A phenylalanine on a helix is the most distinctive feature of this site: a flat, greasy ring with acidic residues and a second oily patch nearby. It belongs to the hydrogenase maturation protease from Acidiferrobacter, an enzyme of the family that trims hydrogenase large subunits as they mature. The binder is a 64-residue miniprotein. All structures and outcomes below are computed; none has been measured.

Target sequence: MESDAAEVDARSRPAEGRVVVLGLGNILQKDDGVGIHALRWLGADQGLAQTAHFVDGGTASFTLLETIESTESLIVLDAVVFDGRAGDVRVFEGADMDRLLSRRQAGSVHEVSLSEVLDMARLCDGLPVRRALIGVRPGEVSWGDTLSAPAHAALPRVGAEVRRLLRGWCNGSV

Starting binder sequence: RETFEELLEEVVEKMEELRRISGFLVSEESFRILLRFLARRNGIDEVPISREEVERLVRRIFSQ

Here is the predicted structure of the unmutated complex.
């Protein structure tokens, strides 16, 4: 298993290979689909398609393990409940992402969660050294295939955060 | 030398660790995916294990 010191060293280096942007969620449950909606919205940007590989993980399962372990740089887009208002966007990088997902894992029995896939990746020495979760605070989670107005309005901010991470990871420090 | 039995032992060990971390990940599905993944890393293309053997191993892991 990788040490924290080794993980930190790897994250300070410029990204090599493509960054994976993974959208998660259920598009039939309104704002729970915001990660997929954001992925699709960003995927229409030709410039980003040259620097990142966009993956729809809406039926999240352990089959994502190979995708996650194929990259050293992972950005996850998903709905996240945190203190704030609907449509707020927060970024959880590295260990902050890991801690957040570990807390969300408690009590879930329906599906393999992202936390569980990442735990397995870590045990297999395949956890991306550069990883972040861009979370959108959902407003409405009920049957429906469209985003609430606040969640829809968040998409440009999600895009800005994706671009910020890509610049920081791909350009590195001189 | 890596044998299929050694691979299975590694899978069982990692599943036991995963159970301690999560408490909810022990299943036939997670076992097969981890086994398939580790087999590929070791250059093993096929994993000759029956459904019944997977079920038995998963139940043993879960019962601990």
């Amino acid at each position: 298993m990788e040490s924290d010191a080794a993980e930190v060293d790897a994250r300070s280096r410029p990204a090599e290979g493509r960054v994976v942007v993974l959208g998660l969620g259920n598009i039939l449950q309104k704002d729970d689909g915001v990660g997929i909606h954001a992925l699709r919205w960003l995927g229409a940007d030709q410039g980003l398609a040259q620097t990142a590989h966009f993956v729809d993980g809406g039926t999240a399962s352990f089959t994502l393990l190979e995708t996650i372990e194929s990259t050293e740089s992972l950005i996850v887009l998903d709905a996240v409940v945190f203190d704030g208002r609907a449509g707020d966007v927060r970024v959880f990088e590295g260990a902050d992402m890991d801690r957040l997902l570990s807390r969300r894992q408690a009590g879930s029995v329906h599906e393999v969660s992202l936390s569980e896939v990442l735990d397995m990746a870590r045990l297999c020495d395949g956890l991306p050294v550069r990883r972040a979760l861009i979370g959108v605070r959902p407003g409405e989670v009920s049957w429906g295939d469209t985003l609430s107005a606040p969640a829809h309005a968040a998409l440009p901010r999600v895009g800005a955060e994706v671009r910020r991470l890509l610049r920081g990871w791909c350009n590195g420090s001189v | 030398r890596e044998t299929f039995e050694e691979l299975l032992e590694e899978v069982v060990e990692k599943m036991e660790e995963l159970r301690r971390i999560s408490g909810f990940l022990v299943s036939e599905e997670s076992f097969r995916i981890l086994l398939r993944f580790l087999a590929r890393r070791n250059g093993i293309d096929e994993v000759p294990i029956s459904r019944e053997e997977v079920e038995r191993l998963v139940r043993r892991i879960f019962s601990q």

The ring is the target's Phe62. Around it lie the target's Glu66 and Glu69, the oily Met120 and Leu123, and a loop running from Val109 to Val112. In the starting model, the binder's Leu25, Ser30 and Ile33 touch Phe62, while its Leu18 and Lys14 cover the Leu123 side. Each trial alters the incumbent, meaning the best design so far, and a variant replaces it only if it is predicted to be better.

## Trial 1: Lys14Thr/Leu18Ile/Ile33Met

The starting design is the incumbent. Lys14 and Leu18 sit on the binder's helix 1, Ile33 on helix 2. How does it fare with all three swaps made together?

Result: The triple variant is inferior by the score, and the incumbent stays. Before the swaps, Lys14 hydrogen-bonds to the backbone of the target's Leu123 and packs against Leu123 and Cys124; Leu18 covers Asp119, Met120 and Leu123; Ile33 rests on Phe62 and Leu65. The model cannot place the variant reliably, so its new contacts are unknown. Threonine is shorter than lysine and uncharged, which may cost the Leu123 hydrogen bond, but the trial cannot say which swap does the harm.

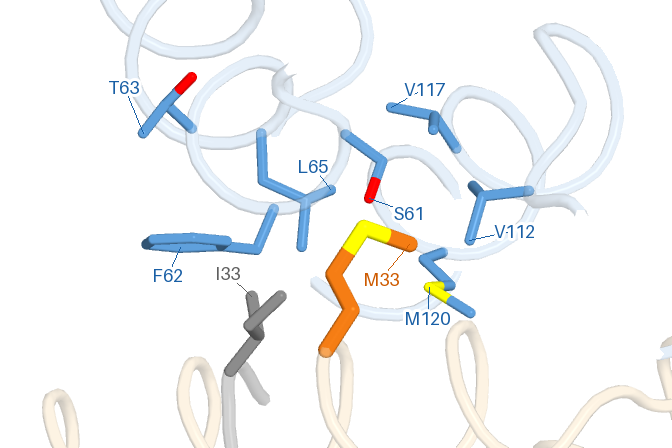
Close-up of Ile33Met, old side chain gray, new one orange and target residues blue, with Ser61, Phe62, Thr63, Leu65, Val112, Val117 and Met120 drawn. Dashes in these pictures mark polar contacts in a single prediction; the text goes by what most predictions agree on, which may be fewer bonds.

## Trial 2: Arg41Tyr

Arg41 lies on the binder's helix 2. Can a tyrosine take its place?

Result: By the score, Arg41Tyr is inferior, so the arginine is kept. Its side chain hydrogen-bonds to the backbone of the target's Cys124. No dependable placement emerges for Tyr41. A likely reason for the loss is that tyrosine lacks arginine's positive charge, in a region with acidic target residues.

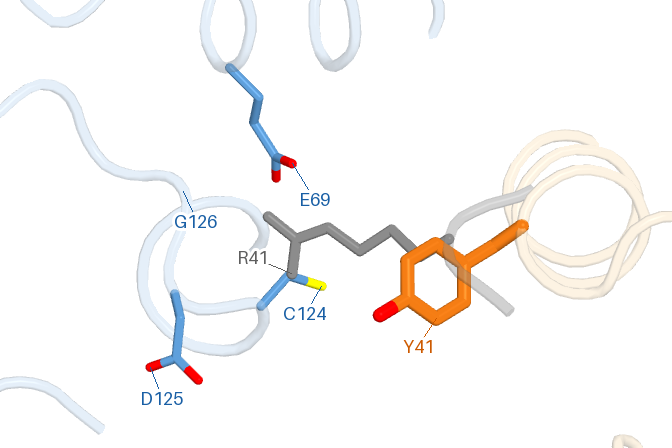
Close-up of Arg41Tyr, the variant laid onto the earlier design's pose, with target residues Glu69, Cys124, Asp125 and Gly126.

## Trial 3: Leu18Met

Position 18 on helix 1 comes up again, this time alone. What does methionine do there?

Result: Leu18Met is far superior by the score and becomes the new incumbent. Leu18 packs on the target's Asp119, Met120 and Leu123; Met18 keeps all of these and adds Glu116. Elsewhere, Lys14 now also packs on Met120, Phe37 on Glu66 and Arg41 on Glu69. Methionine's longer, more flexible chain probably helps it cover more of this surface while staying oily.

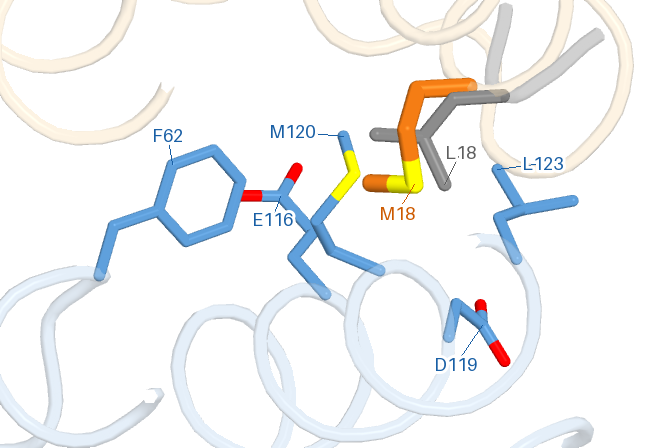
Close-up of Leu18Met, with target residues Phe62, Glu116, Asp119, Met120 and Leu123.

## Trial 4: Glu17Leu/Phe24Tyr/Ser30Trp

These swaps fall on helix 1, the loop after it, and helix 2. Do larger or greasier side chains at 17 and 30, with a more polar ring at 24, improve the incumbent?

Result: Together they are far inferior by the score, and none is carried forward. Glu17 packs on the target's Leu123, but Leu17 makes only slight contact with it. Phe24 sits against Val112 and Glu116; Tyr24 keeps Glu116, loses Val112 and reaches Phe62. Trp30 holds Ser30's contact with Phe62 and adds Met120. These mixed changes do not account for so large a drop, and the swaps cannot be judged separately.

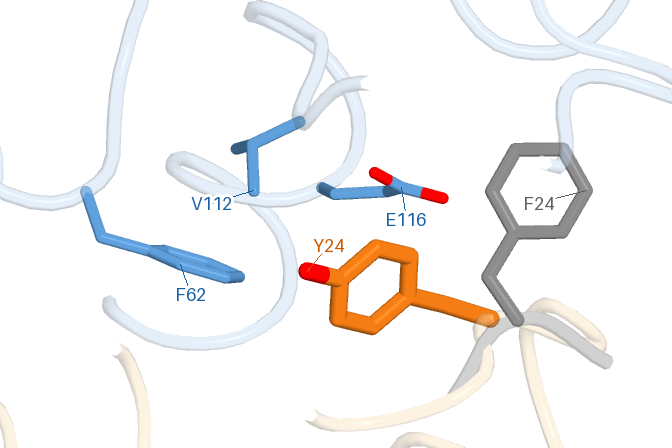
Close-up of Phe24Tyr, the old binder laid onto the new pose, with target residues Phe62, Val112 and Glu116.

## Trial 5: Arg40His

Arg40 is on helix 2, next to Arg41. Will histidine serve as well?

Result: Arg40His is far inferior by the score; the incumbent is unchanged. Arg40 forms a salt bridge with the target's Glu66, whereas His40 has no placement the model trusts. Histidine is shorter and mostly uncharged at neutral pH, so the loss of that ionic pairing is a reasonable inference.

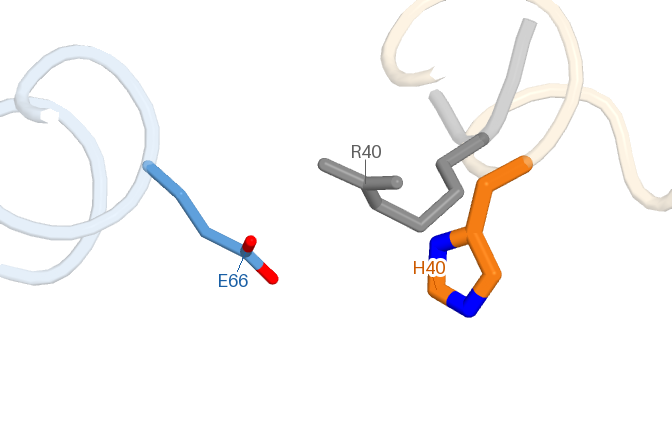
Close-up of Arg40His, the variant laid onto the earlier design's pose, with target residue Glu66.

## Trial 6: Arg41Lys

Tyrosine has been tried at position 41. What if the swap keeps the positive charge?

Result: The two designs are level by the score, and the incumbent keeps Arg41. Arginine packs on the target's Glu69 and Cys124, forms a salt bridge with Glu69 and hydrogen-bonds to the backbone of Cys124. Lysine gives up the packing but retains both polar links. Its preserved charge probably explains why so little changes.

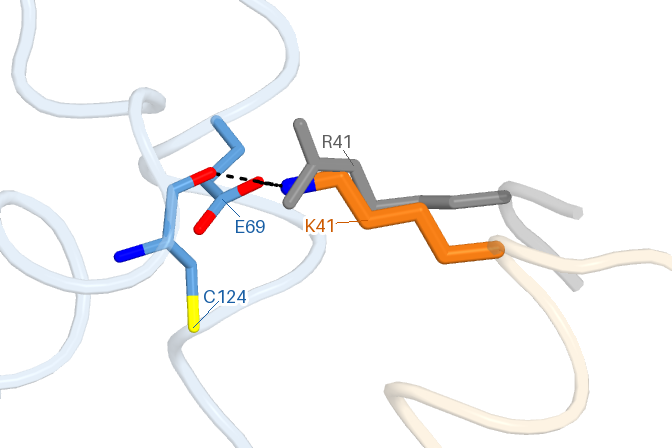
Close-up of Arg41Lys, with target residues Glu69 and Cys124.

## Trial 7: Phe37Leu

Phe37 sits on helix 2. Is its aromatic ring needed, or will a smaller oily side chain do?

Result: Phe37Leu is far inferior by the score, and Phe37 stays. The ring packs on the target's Leu65, Glu66, Glu69 and Cys124; Leu37 keeps only Leu65 and Glu69. Ile33 gains Leu65, but Lys14 loses Met120, and Phe24 loses Val112 and Glu116. Leucine is probably too small to fill the ring's space.

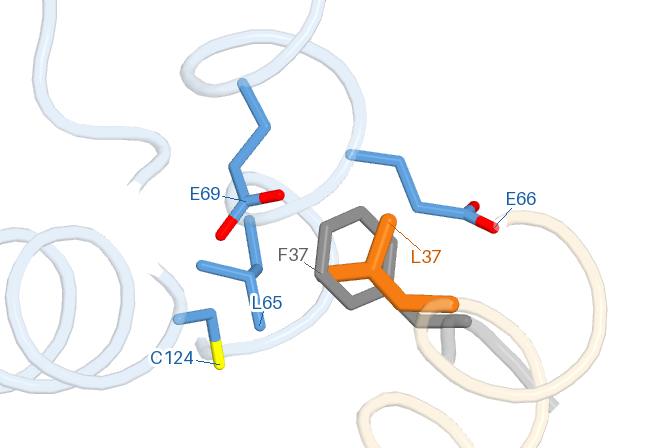
Close-up of Phe37Leu, with target residues Leu65, Glu66, Glu69 and Cys124.

## Trial 8: Lys14Met/Ser22Trp/Val26Leu

Lys14 and Ser22 belong to helix 1, Val26 to the following loop. What follows from making all three side chains large and oily?

Result: The combination is far inferior by the score and is dropped. In the incumbent, Lys14 packs on the target's Met120 and Cys124 and hydrogen-bonds to the backbone of Leu123. Ser22 only grazes Glu116, and Val26 has no steady contact. None of the new side chains is placed with confidence. Methionine cannot replace lysine's charge or its hydrogen bond, a plausible part of the loss, though the other swaps may share the blame.

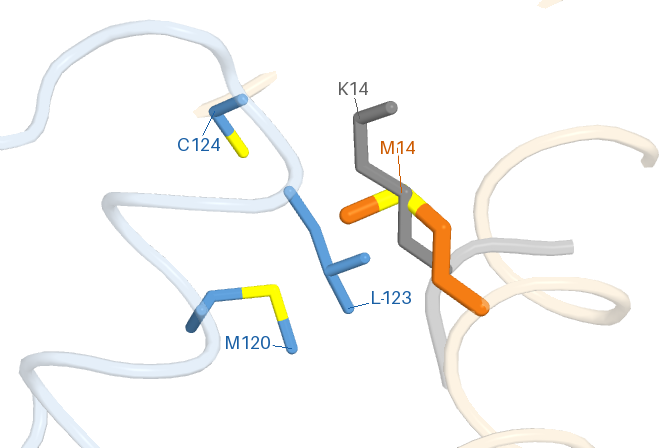
Close-up of Lys14Met, with target residues Met120, Leu123 and Cys124.

## Trial 9: Met18Glu/Ile33Val/Leu34Met

Here the incumbent's Met18 is changed along with two helix 2 residues. Does the site accept an acid at position 18 in this company?

Result: This variant is far inferior by the score, leaving Met18, Ile33 and Leu34 in place. Met18 covers the target's Glu116, Asp119, Met120 and Leu123; Ile33 packs on Phe62 and Thr63, and Leu34 on Met120. The replacements have no reliable pose. Glu18 would bring negative charge towards Glu116 and Asp119, so repulsion is a fair suspicion, but the trial does not isolate it.

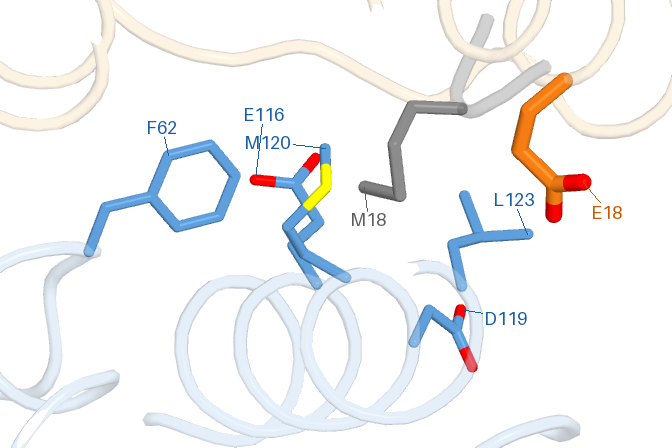
Close-up of Met18Glu, the variant laid onto the earlier design's pose, with target residues Phe62, Glu116, Asp119, Met120 and Leu123.

## Trial 10: Phe62Tyr

This is the binder's own Phe62, on helix 3, not the target's residue of the same number. Can a swap there matter?

Result: Phe62Tyr is superior by the score and joins the incumbent. Neither the old ring nor the new one has a steady contact with the target, so the contacts leave the gain unexplained.

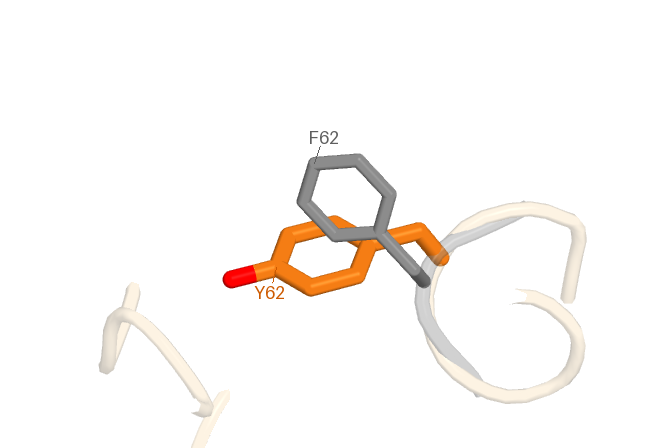
Close-up of the binder's Phe62Tyr, where no target residue is close enough to be drawn.

## Trial 11: Phe37Tyr

Leucine has been tested at position 37. How does a ring carrying a hydroxyl compare?

Result: Phe37Tyr is on a par with the incumbent by the score, so Phe37 remains for now. Tyr37 still packs on the target's Leu65, Glu66, Glu69 and Cys124, and it adds a hydrogen bond to Glu69. Keeping the aromatic ring probably preserves the fit, while the extra bond brings no clear predicted benefit.

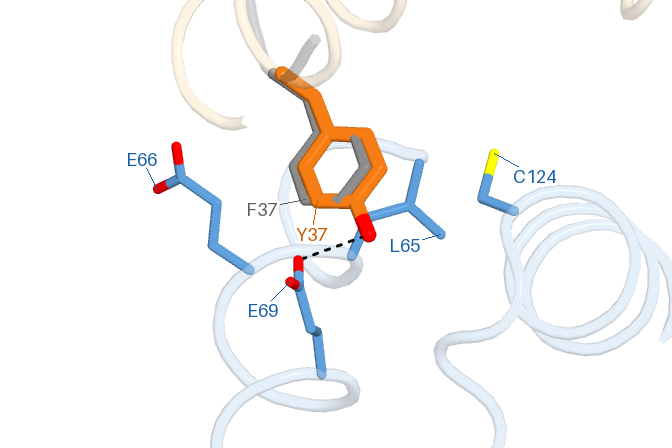
Close-up of Phe37Tyr, with target residues Leu65, Glu66, Glu69 and Cys124.

## Trial 12: Phe24Leu

Phe24 is in the loop between helices 1 and 2. What happens when leucine replaces it, with nothing else changed?

Result: Phe24Leu is far inferior by the score; the phenylalanine stays. Phe24 packs on the target's Phe62, Val112 and Glu116, but Leu24 touches Gln105 instead, and the whole pose shifts. Glu29 gains Val112, and Ile33 gains Leu65 and Val112. In exchange, Lys14 loses Met120, Met18 loses Glu116 and Ile21 loses Leu123. The smaller, non-aromatic side chain probably anchors the loop less well.

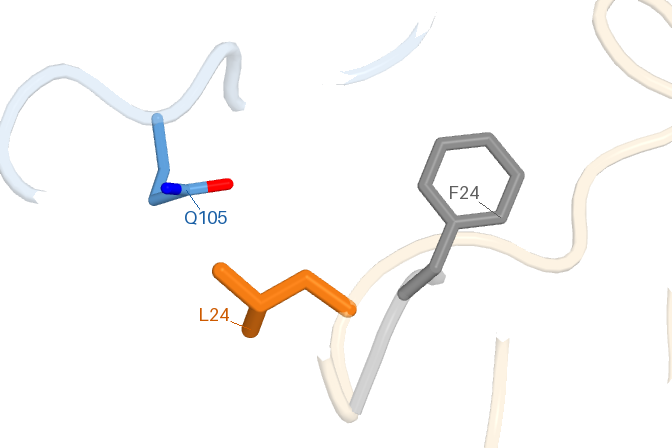
Close-up of Phe24Leu, the old binder laid onto the new pose, with target residue Gln105.

## Trial 13: Phe24His

Histidine keeps a ring at position 24 but makes it polar. Is a ring of any kind enough?

Result: Phe24His is far inferior by the score and is not kept. The pose moves again: His24 leaves the target's Phe62 and Val112, packs on Gln105, Ser115, Glu116 and Asp119, and hydrogen-bonds to Ser115 and Asp119. Glu29 gains Val112, and Ile33 gains Leu65 and Val112, while Lys14 loses Met120, Ile21 loses Leu123 and Ser30 loses Phe62. The polar ring probably suits the oily contacts poorly, and its new hydrogen bonds do not make up the difference.

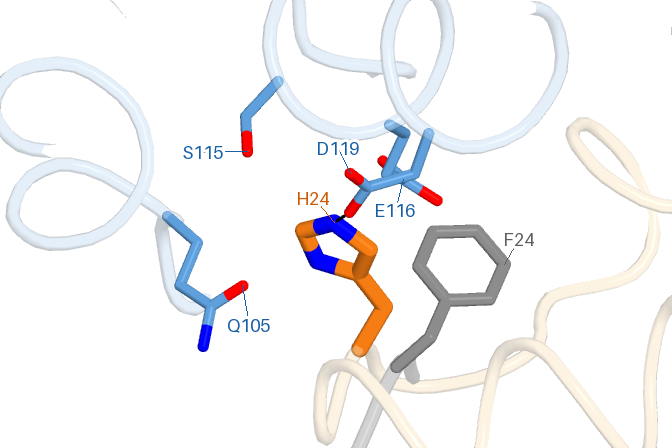
Close-up of Phe24His, the old binder laid onto the new pose, with target residues Gln105, Ser115, Glu116 and Asp119.

## Trial 14: Glu28Pro

Glu28 is near the start of helix 2 and has no steady contact with the target. Is it therefore free to become proline?

Result: Glu28Pro is far inferior by the score, and Glu28 stays. Contacts cannot explain this, since the glutamate makes none that is steady and Pro28 is not placed reliably. Proline's rigid backbone may disturb the binder's own fold, though it is often tolerated at a helix start, so the cause is open.

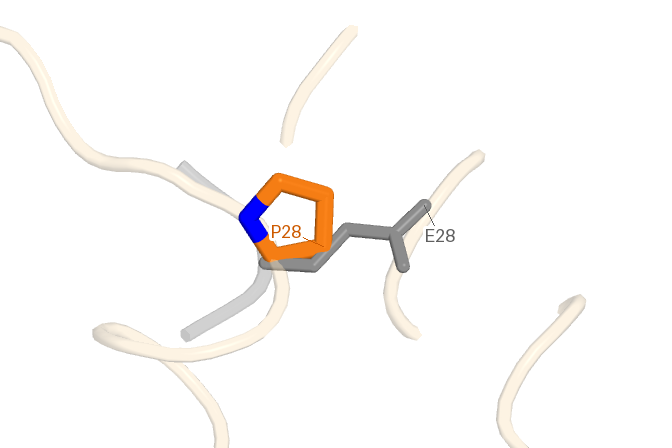
Close-up of Glu28Pro, the variant laid onto the earlier design's pose, where no target residue is close enough to be drawn.

## Trial 15: Lys14Val/Ser30Leu/Arg40Met

One swap is on helix 1 and two are on helix 2. Can oily side chains replace two positive charges and a serine?

Result: The set is far inferior by the score, so the incumbent holds. Lys14 packs on the target's Met120 and Cys124; Val14 trades Met120 for Leu123. Leu30 touches Phe62 just as Ser30 does. Met40 still packs on Glu66 but has no salt bridge with it. Met15 gains Met120 and Leu38 gains Cys124, while Ile21 loses Leu123 and Arg41 loses Glu69. Losing positive charge beside acidic residues is the likeliest problem, though the swaps are not separated.

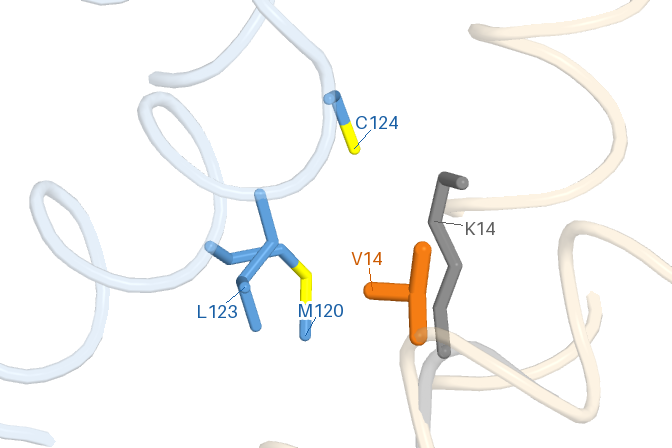
Close-up of Lys14Val, with target residues Met120, Leu123 and Cys124.

## Trial 16: Met15Phe/Ser30Asp/Phe37Tyr

Phe37Tyr returns, now with swaps on helix 1 and helix 2. Does the company it keeps make a difference?

Result: The trio is superior by the score, and all three swaps enter the incumbent. Met15 packs on the target's Phe62; Phe15 does too and adds Met120. Asp30 keeps Ser30's contact with Phe62. Tyr37 gains a hydrogen bond to Glu69 but gives up Cys124. In the loop, Phe24 gains His110, and the backbone of Leu25 now hydrogen-bonds to the backbone of Val109 and to His110. Ile21 loses Leu123. Since Phe37Tyr alone made no real difference, the gain probably depends on Met15Phe, Ser30Asp or the combination; a larger aromatic surface at 15 is one possible reason.

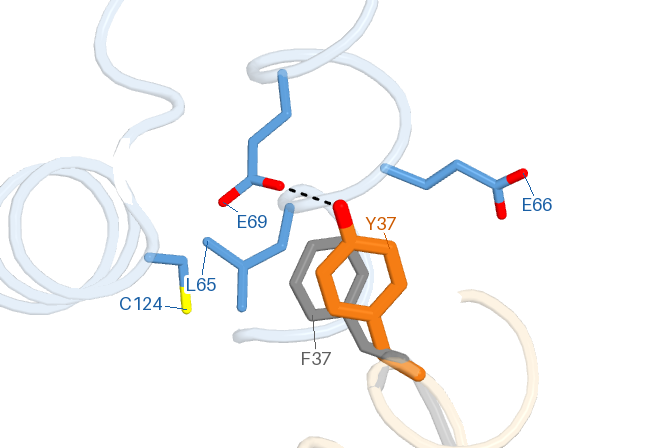
Close-up of Phe37Tyr in the triple variant, with target residues Leu65, Glu66, Glu69 and Cys124.

## What this target wants from a binder

The last incumbent is the best design overall, far superior to the start by the score. It carries Met15Phe, Leu18Met, Ser30Asp, Phe37Tyr and Phe62Tyr.

Final binder sequence: RETFEELLEEVVEKFEEMRRISGFLVSEEDFRILLRYLARRNGIDEVPISREEVERLVRRIYSQ

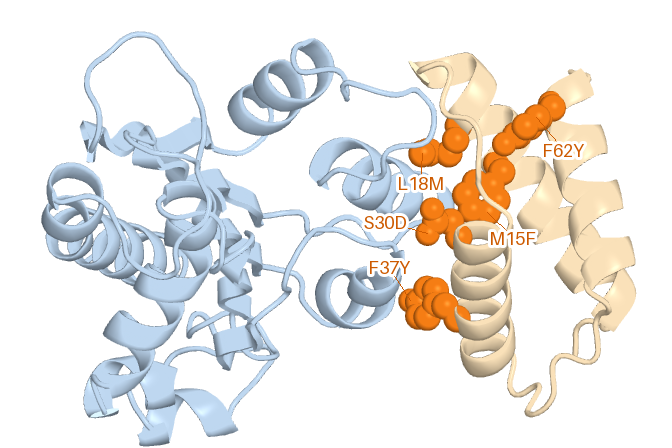
The whole final complex, target pale blue and binder pale orange, with the side chains that differ from the start as orange spheres.

The predictions favor an oily, aromatic core ringed by positive charge. Position 24 wants phenylalanine: leucine and histidine each fail alone and shift the pose, and tyrosine fails in a group. Position 37 needs an aromatic ring, with phenylalanine and tyrosine about equal when compared directly and leucine much worse. Position 18 favors methionine over leucine against the target's Met120 and Leu123; isoleucine and glutamate appear only in losing groups.

Facing the target's acids, position 40 favors arginine, which pairs with Glu66, and position 41 accepts arginine or lysine but not tyrosine. Lysine at 14 looks valuable, since every group that replaces it loses, but it is never tested alone. Phenylalanine at 15 and aspartate at 30 come with a gain that cannot be divided between them. Ile33 and Leu34 are best left alone for now, as their replacements lose only in company.

Two lessons reach beyond direct contact. Proline at 28 is best avoided, and tyrosine at the binder's position 62 is favored, although the contacts explain neither result. Above all, the predictions advise against shrinking the aromatic anchors, removing the positive charges, or adding oily bulk in the hope that more surface alone will help.